Side-chain replacements in a nanobody against a TonB family protein

The target is a TonB family C-terminal domain-containing protein from Flavobacteriaceae.

Target sequence: MLLIGGTVFAQTGVKAEGNTLTTREIAPVWPGCEGSEASKKTCFKQKLVEHLKENYKFPRDAAGKIIRGKAVVSFNIDEEGKVDILKVEGPKKELNEEAKRIILAIPQMKPGERAGKPVPIRYTVPFTF

Starting nanobody (VHH), numbered sequentially along the chain: QVQLVESGGGLVQPGGSLRLSCAASGFTFSDYDMNWVRQPPGKGLEWVSAIIDNGGLSYYADSVEGRFTIIRDNDKKMVYLQMTSLKTEDTAVYYCARVPRRYFGFGDVKIKPEGQGTQVTVSS

A model of the two together, with the target as the first chain:
């Protein structure tokens, strides 16, 4: 906030109290999420769960059996709001590839912020197939 | 023991340049975003700049954007602040500070100077 006429300047997303600065972290905003910061965070979590449920497919082996197991995907929503895969872990390659596909299908969104500036925000999503 | 040691400050004329250094030890440096903050005479702390843990993005307060550059060297555990086009308003004690890289769901993050800082004085 900038006030004219000999006023105090405030840094966007930054608050100073004594010998400590507080920098505000704002989560990425999933398309269609609105309202307060708290509402947007809740909406993000709901949209992520819906995305996972709607995009789940159960990979099958050569015999046509559903492959079961676990995978973990770590990713950023980067400073442009796009998914950026950091790591995919699990014992079964087919499940790792499917988990990665599901995460890559996440839509571009408004990026997260720190101190009023867009920054990558990291997420880790476990999958149980 | 965590240590952050700032150096490179001095007296410079308006329009001049300085490069500040911050030597880090006692923690896993690459797990942290690094920040510069400053305290002007008689005022509270101001946030100046930050660089993320892998160095891939840096960002700046509006008052220094285009004039200051933050750089990190994870091998040497160093952070730098290259300052150019210095103004009298940049006069302050400068501190580096660390912030853990965090996942979603985190709220506001507190930044607290841990070193003695380095004095920058911009005066004619």
């Amino acid at each position: 906030m900038l006030l004219i006429g000999g006023t105090v300047f405030a840094q966007t997303g930054v608050k100073a109290e004594g010998n400590t600065l507080t920098t505000r972290e704002i989560a990425p905003v999933w398309p269609g999420c609105e309202g307060s910061e708290a509402s947007k965070k809740t909406c993000f979590k709901q949209k992520l769960v819906e995305h996972l449920k709607e995009n789940y497919k159960f990979p099958r082996d050569a015999a046509g059996k559903i492959i079961r197991g676990k995978a973990v995907v770590s990713f950023n929503i980067d400073e442009e709001g796009k998914v950026d895969i950091l790591k995919v872990e699990g014992p079964k390659k087919e499940l790792n590839e499917e988990a990665k596909r599901i995460i890559l299908a996440i839509p571009q969104m408004k990026p997260g912020e720190r101190a009023g500036k867009p920054v990558p925000i990291r997420y880790t999503v476990p999958f149980t197939f | 023991q965590v240590q952050l040691v700032e150096s490179g400050g001095g007296l410079v004329q308006p329009g001049g340049s300085l490069r500040l250094s911050c030597a880090a030890s006692g923690f896993t440096f690459s797990d942290y975003d690094m920040n510069w903050v400053r305290q002007p005479p008689g005022k509270g702390l101001e946030w100046v700049s930050a660089i993320i843990d892998n160095g891939g993005l840096s960002y700046y307060a509006d008052s220094v954007e285009g004039r200051f550059t933050i750089i990190r060297d994870n091998d040497k555990k160093m952070v730098y602040l290259q300052m150019t086009s210095l103004k009298t308003e940049d006069t302050a004690v400068y501190y580096c500070a660390r912030v853990p890289r965090r996942y979603f769901g985190f709220g506001d993050v507190k930044i607290k100077p841990e070193g003695q800082g380095t004095q920058v004085t911009v005066s004619s």

All structures and effects on binding described here are computed predictions, and none is a laboratory measurement.

Mutant 1. Replacing the binder's Pro113 with Ala is expected to leave binding about the same. Proline rests against target Asn19, whereas alanine, which has a free backbone NH, forms backbone hydrogen bonds with it. Binder Lys112 also meets Asn19, but packing against target Lys117, Val119 and Arg122 thins elsewhere, so gains and losses may cancel. The starting design remains the baseline, against which the next mutant is built and judged.

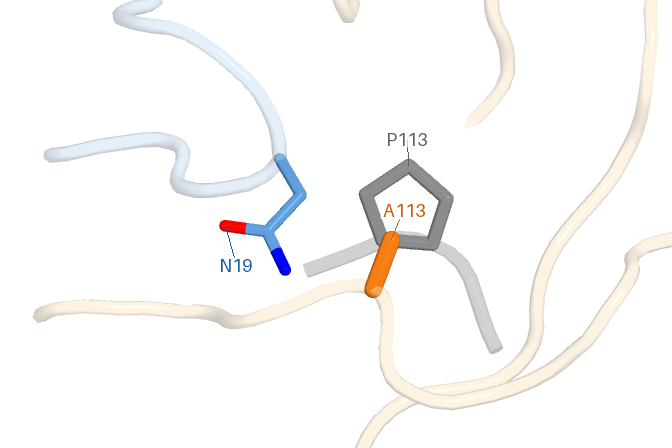
Pro113 to Ala beside target Asn19, with the old side chain in gray, the new one in orange and the target in blue. The close-ups each come from a single predicted structure, whose polar contacts are dashed; the discussion ignores those that don't recur across predictions.

Mutant 2. Tyr59 to Trp, together with Lys110 to Glu, is expected to hurt. In the baseline, Tyr59 lies against target Arg114, Lys117 and Val119, and Lys110 lies against target Thr20. The mutant cannot be placed reliably on the target, so its contacts are unknown. The larger indole may fit poorly, but its effect cannot be separated from that of the charge reversal. Neither replacement is kept.

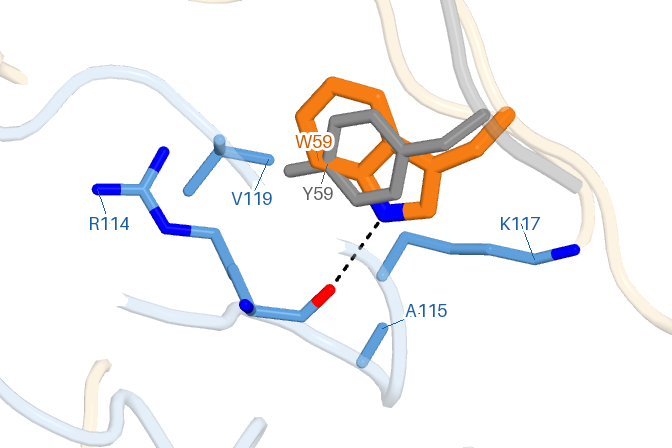
Tyr59 to Trp, with target Arg114, Ala115, Lys117 and Val119.

Mutant 3. Leu57 to Tyr is expected to help greatly. Leucine touches Val119 and Pro120 in a target loop. Tyrosine keeps those contacts, extends to target Glu79 and Pro118, and forms a hydrogen bond with the backbone of Pro118. The likely advantage is that its ring covers the nonpolar side chains of the loop while its hydroxyl finds a polar partner in the main chain. Although binder Ile111 loses its contact with target Thr23, this mutant becomes the baseline.

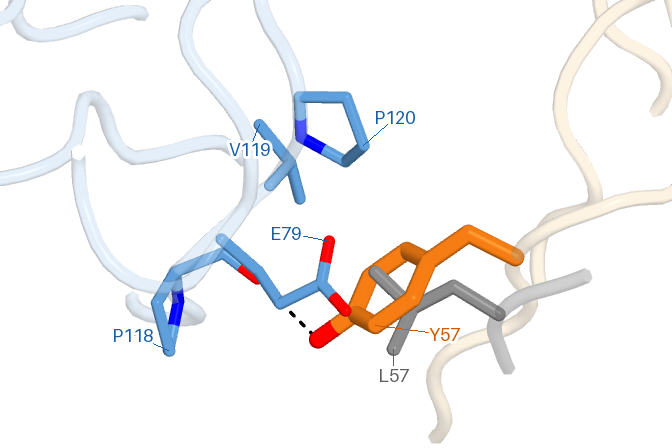
Leu57 to Tyr, with target Glu79, Pro118, Val119 and Pro120.

Mutant 4. Little change is expected from Asp108 to His. Aspartate sits against target Thr22, and histidine reaches Arg24 on the same strand as well. Binder Arg102, Gly107 and Val109 gain contacts with target Glu25, while the backbone hydrogen bond between binder Phe104 and target Arg122 disappears. The binder loop seems to trade one attachment for another, and Asp108 stays.

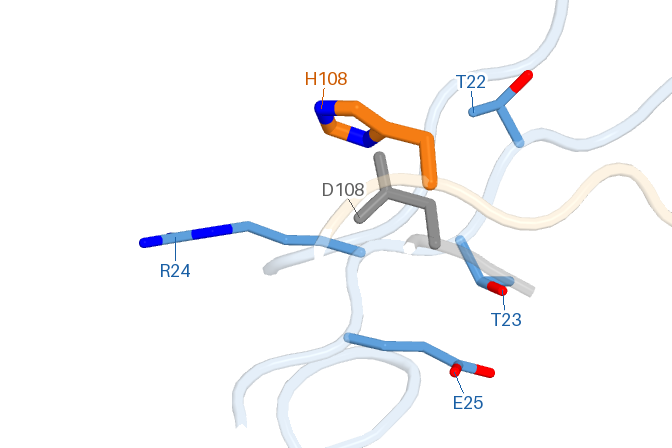
Asp108 to His, alongside target Thr22, Thr23, Arg24 and Glu25.

Mutant 5. Pro113 to Tyr is expected neither to help nor to hurt. Proline only grazes target Asn19 in this baseline, while tyrosine leans on it and adds backbone hydrogen bonds. Further contacts appear with target Pro120 and Glu25. As with alanine here, new hydrogen bonds bring no predicted gain, perhaps because they merely replace bonds to water. Pro113 is retained.

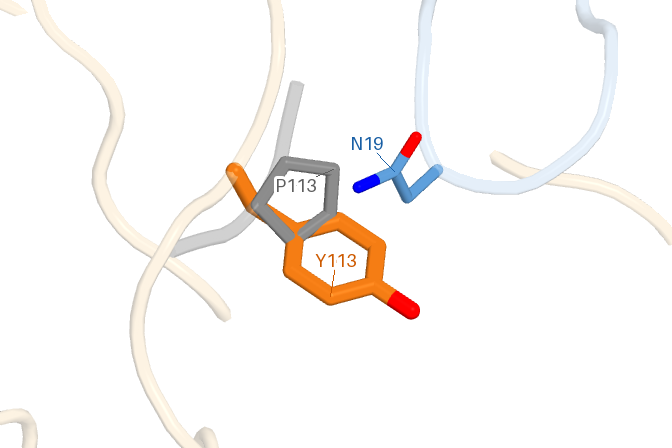
Pro113 to Tyr, next to target Asn19.

Mutant 6. Combining Ile52 to Phe with Phe106 to Tyr is expected to help. Ile52 hardly reaches target Pro120, but phenylalanine settles against it. Phe106 skims target Glu25 and Lys41, and Tyr106 has no consistent partner. Elsewhere, binder Trp47 exchanges its hydrogen bond to target Gln11 for packing, binder Asp62 gains a backbone hydrogen bond to Gln11, and binder Tyr57 loses its packing against target Pro118. Aromatic rings pair well with proline, which makes Phe52 a plausible contributor, but neither replacement is tested alone. Both enter the baseline.

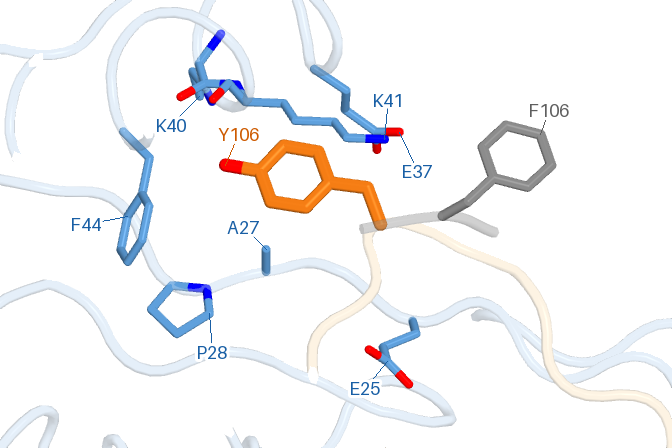
Phe106 to Tyr, with target residues including Glu25, Lys41 and Phe44.

Mutant 7. With Phe104 to Tyr, binding is expected to stay much as it is. Phenylalanine contacts target Lys41 and Tyr123, while tyrosine contacts target Ala27, Ile121 and Tyr123. Both make the same backbone hydrogen bond with target Arg122. The ring changes neighbors without evident benefit from its hydroxyl, and the baseline is unchanged.

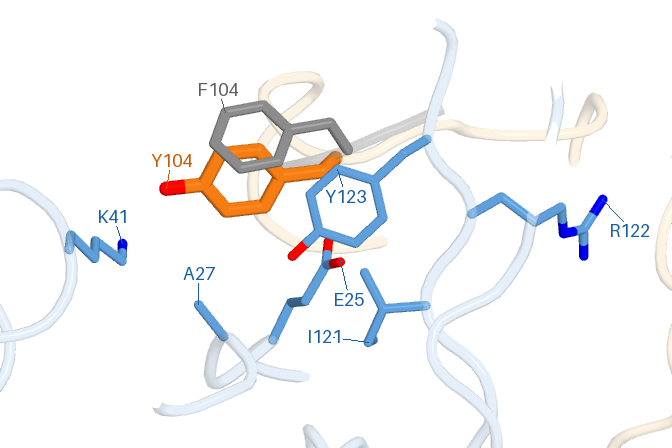
Phe104 to Tyr, with target Ala27, Lys41, Ile121, Arg122 and Tyr123.

Mutant 8. Phe104 to Gly is expected to help. Removing the ring gives up the contacts with target Lys41 and Tyr123, yet the backbone hydrogen bond with target Arg122 survives. Binder Gly105 and Val109 gain backbone hydrogen bonds to target Glu25 and Thr23, respectively, while binder Lys112 leaves target Thr20. Glycine allows backbone angles that other residues disfavor, so it may let the loop lie more comfortably along the target's strands. Gly104 is carried forward.

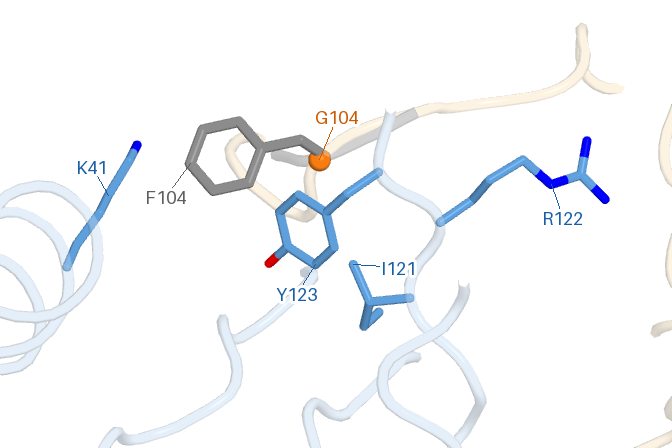
Phe104 to Gly, with target Lys41, Ile121, Arg122 and Tyr123.

Mutant 9. The charge reversal Arg102 to Glu is expected to hurt. Arginine forms a salt bridge with target Glu25 and lies against target Arg114 despite their shared positive charge. Glutamate loses these contacts and puts a negative charge near Glu25. Repulsion between the carboxylates is a likely cost, and the baseline keeps Arg102.

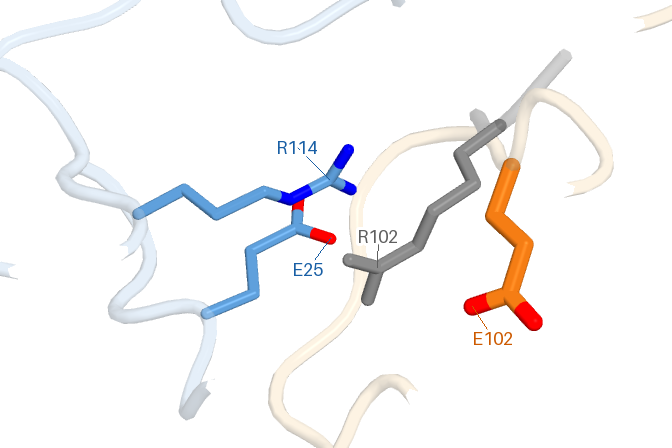
Arg102 to Glu, with target Glu25 and Arg114.

Mutant 10. Tyr106 to Ser is expected to make little difference. Either side chain only brushes target Glu25, which suggests that the ring contributes little at this position. The backbone hydrogen bond that binder Val109 gained to target Thr23 in mutant 8 is lost without a clear penalty. Tyr106 stays.

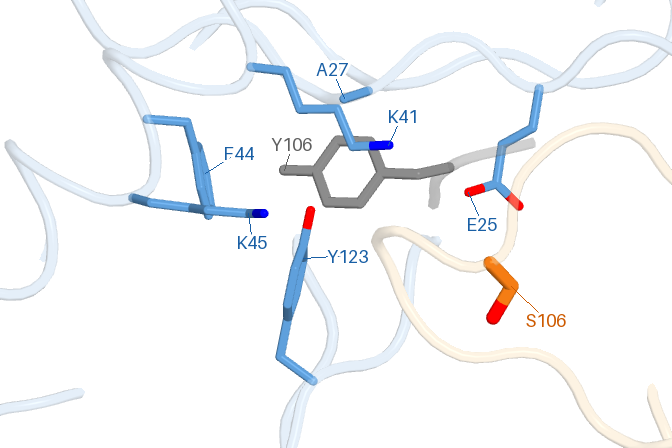
Tyr106 to Ser, with target residues including Glu25, Lys41, Phe44 and Tyr123.

Mutant 11. Gly107 to Asp and Ile111 to Ala, made together, are expected to hurt. Position 107 has only marginal contact with target Glu25 before and after. Ala111 keeps the backbone pairing with target Leu21 but loses isoleucine's packing against target Thr23. The contacts of binder Trp47 and Asp62 with target Gln11 also go, as does the packing of binder Arg101 against target Arg122. Lost nonpolar contact, a stiffer loop or an acid near Glu25 could each be responsible. The pair is set aside.

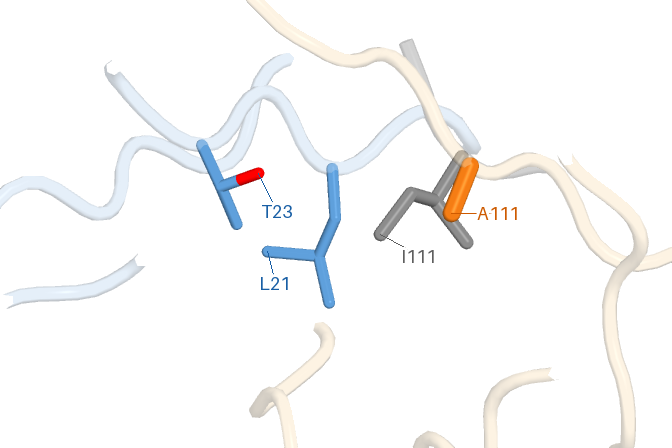
Ile111 to Ala, with target Leu21 and Thr23.

Mutant 12. No real change is expected from Tyr106 to Asn. Like tyrosine and serine, asparagine scarcely meets target Glu25. The salt bridge from binder Arg102 to Glu25 disappears without an evident cost, which suggests that the harm in mutant 9 involves more than losing that bridge. The baseline stands.

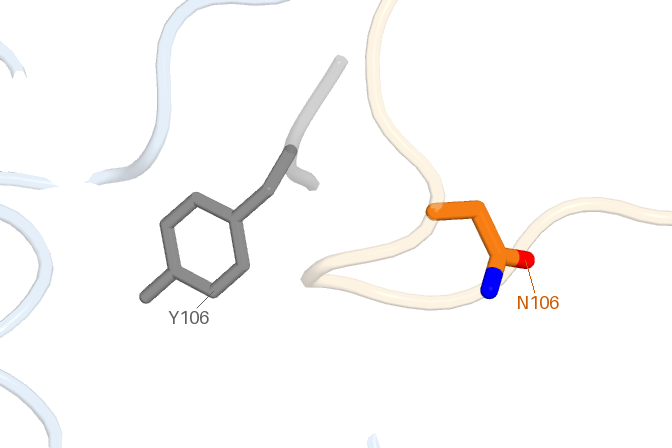
Tyr106 to Asn, with the old binder laid onto the new pose and no target residue near enough to draw.

Mutant 13. Tyr57 to Arg with Arg102 to Gly is expected to hurt severely. In the baseline, Tyr57 covers target Glu79, Val119 and Pro120 and bonds to the backbone of Pro118, while Arg102 engages target Glu25 and Arg114. No dependable arrangement of the complex emerges for the mutant. Disturbing both patches at once may be more than the interface can absorb, though the share of each is unknown. Both replacements are dropped.

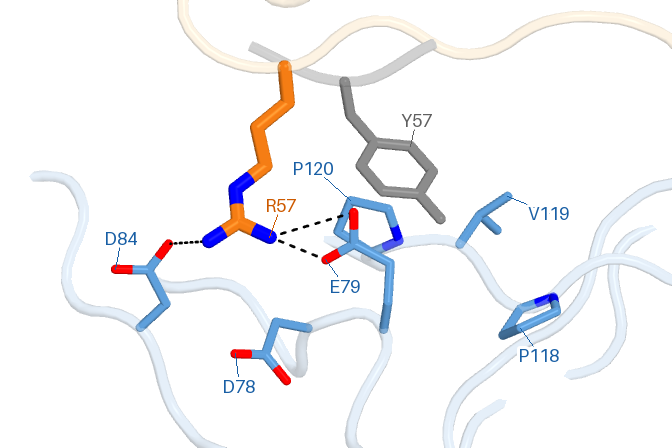
Tyr57 to Arg, with target residues including Glu79, Pro118, Val119 and Pro120.

Mutant 14. Lys110 to Ser is expected to be neutral. Lysine rests on target Thr20, whereas serine makes only glancing contact with target Thr20, Leu21 and Thr22. Neither the long side chain nor its charge seems essential, although this does not show that the glutamate of mutant 2 is harmless. Lys110 remains.

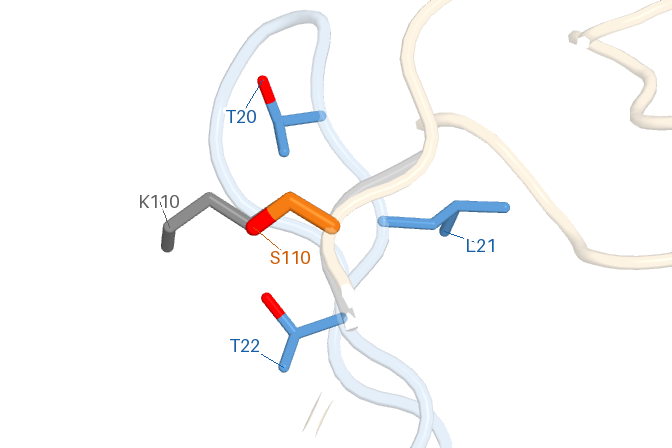
Lys110 to Ser, alongside target Thr20, Leu21 and Thr22.

Mutant 15. Tyr59 to Phe is expected to hurt. Both rings lie against target Arg114, Lys117 and Val119, so the local contacts do not explain the result. Farther away, binder Asp33 and Phe52 gain contacts with target Arg122, binder Trp47 trades its packing against target Gln11 for a hydrogen bond, and binder Asp62 loses its bond to Gln11. Removing the hydroxyl may subtly shift how the binder sits. Tyr59 is retained.

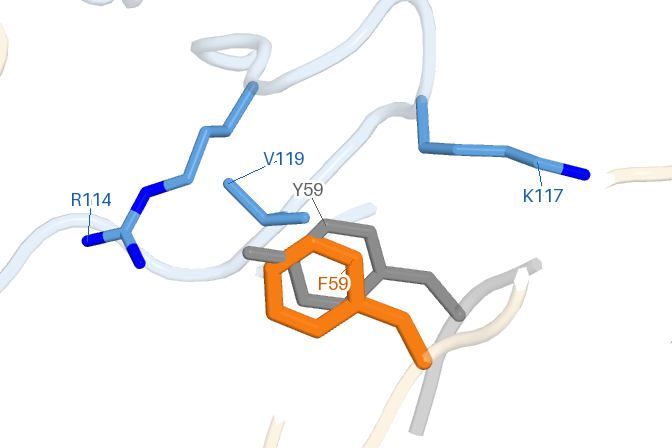
Tyr59 to Phe, with target Arg114, Lys117 and Val119.

Mutant 16. Pairing Phe52 to Met with Tyr57 to Asp is expected to hurt. Methionine has little of phenylalanine's contact with target Pro120. Aspartate still touches Pro120, but it loses target Val119 and the hydrogen bond to Pro118, and it brings a negative charge near target Glu79. Poorer coverage of the loop and charge repulsion are both plausible causes. The baseline keeps its aromatic residues.

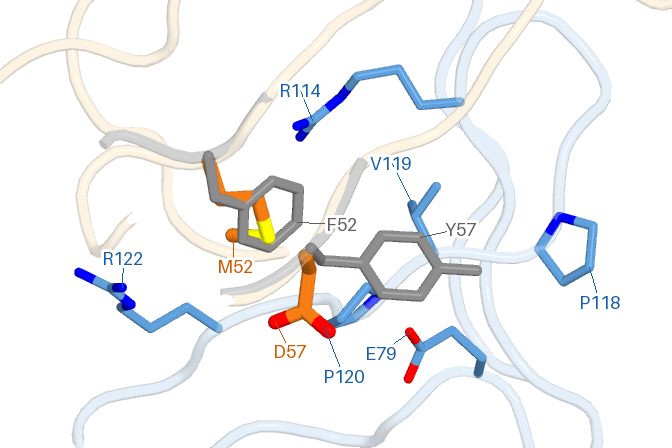
Tyr57 to Asp and Phe52 to Met, with target residues including Glu79, Pro118, Val119 and Pro120.

Mutant 17. Gly104 to Val is expected to hurt. Valine keeps the backbone hydrogen bond with target Arg122 and adds packing against target Tyr123. Phenylalanine and tyrosine also touch Tyr123, yet glycine is preferred, so backbone freedom probably matters more here than that contact. Gly104 stays.

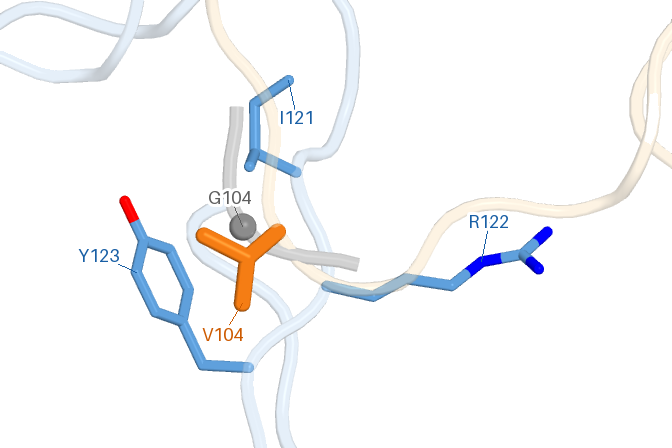
Gly104 to Val, with target Ile121, Arg122 and Tyr123.

The best design overall is mutant 8, which carries Ile52 to Phe, Leu57 to Tyr, Phe104 to Gly and Phe106 to Tyr. It is predicted to bind far better than the starting design, and its interface is modelled with confidence.

Its sequence: QVQLVESGGGLVQPGGSLRLSCAASGFTFSDYDMNWVRQPPGKGLEWVSAIFDNGGYSYYADSVEGRFTIIRDNDKKMVYLQMTSLKTEDTAVYYCARVPRRYGGYGDVKIKPEGQGTQVTVSS

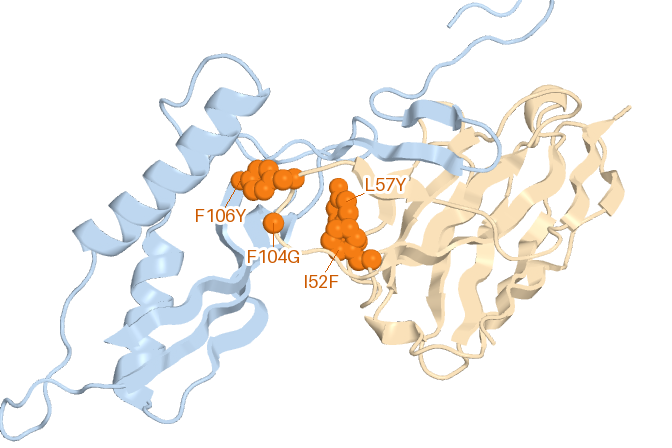
The whole final complex, with the target in pale blue, the binder in pale orange and the side chains that differ from the start as orange spheres.

The predictions favor a binder that covers the target loop from Arg114 to Pro120 with aromatic side chains. Tyrosine at binder position 57 gives the largest expected gain, combining packing with a hydrogen bond to the target backbone. Position 59 prefers tyrosine even over phenylalanine. Phenylalanine at 52 fits against target Pro120, though its support comes only from paired replacements.

Along the target's strands, the predictions favor backbone pairing, with binder Gly104, Val109 and Ile111 bonded to target Arg122, Thr23 and Leu21, respectively. Position 104 does best as glycine, and position 102 prefers arginine to glutamate near target Glu25. The modelled interface also includes positions never varied here: binder Val37 and Leu45 against target Leu21, binder Trp47 against target Val14 and Ala115, and salt bridges from binder Asp53 to target Arg122 and from binder Asp62 and Glu65 to target Lys117.

The predictions disfavor acidic residues facing target Glu25 or Glu79, added bulk at binder position 104, and the combinations that remove Tyr57, Tyr59 or Ile111. Binder positions 106, 108, 110 and 113 tolerate the single replacements tried, but extra contacts there bring no expected improvement.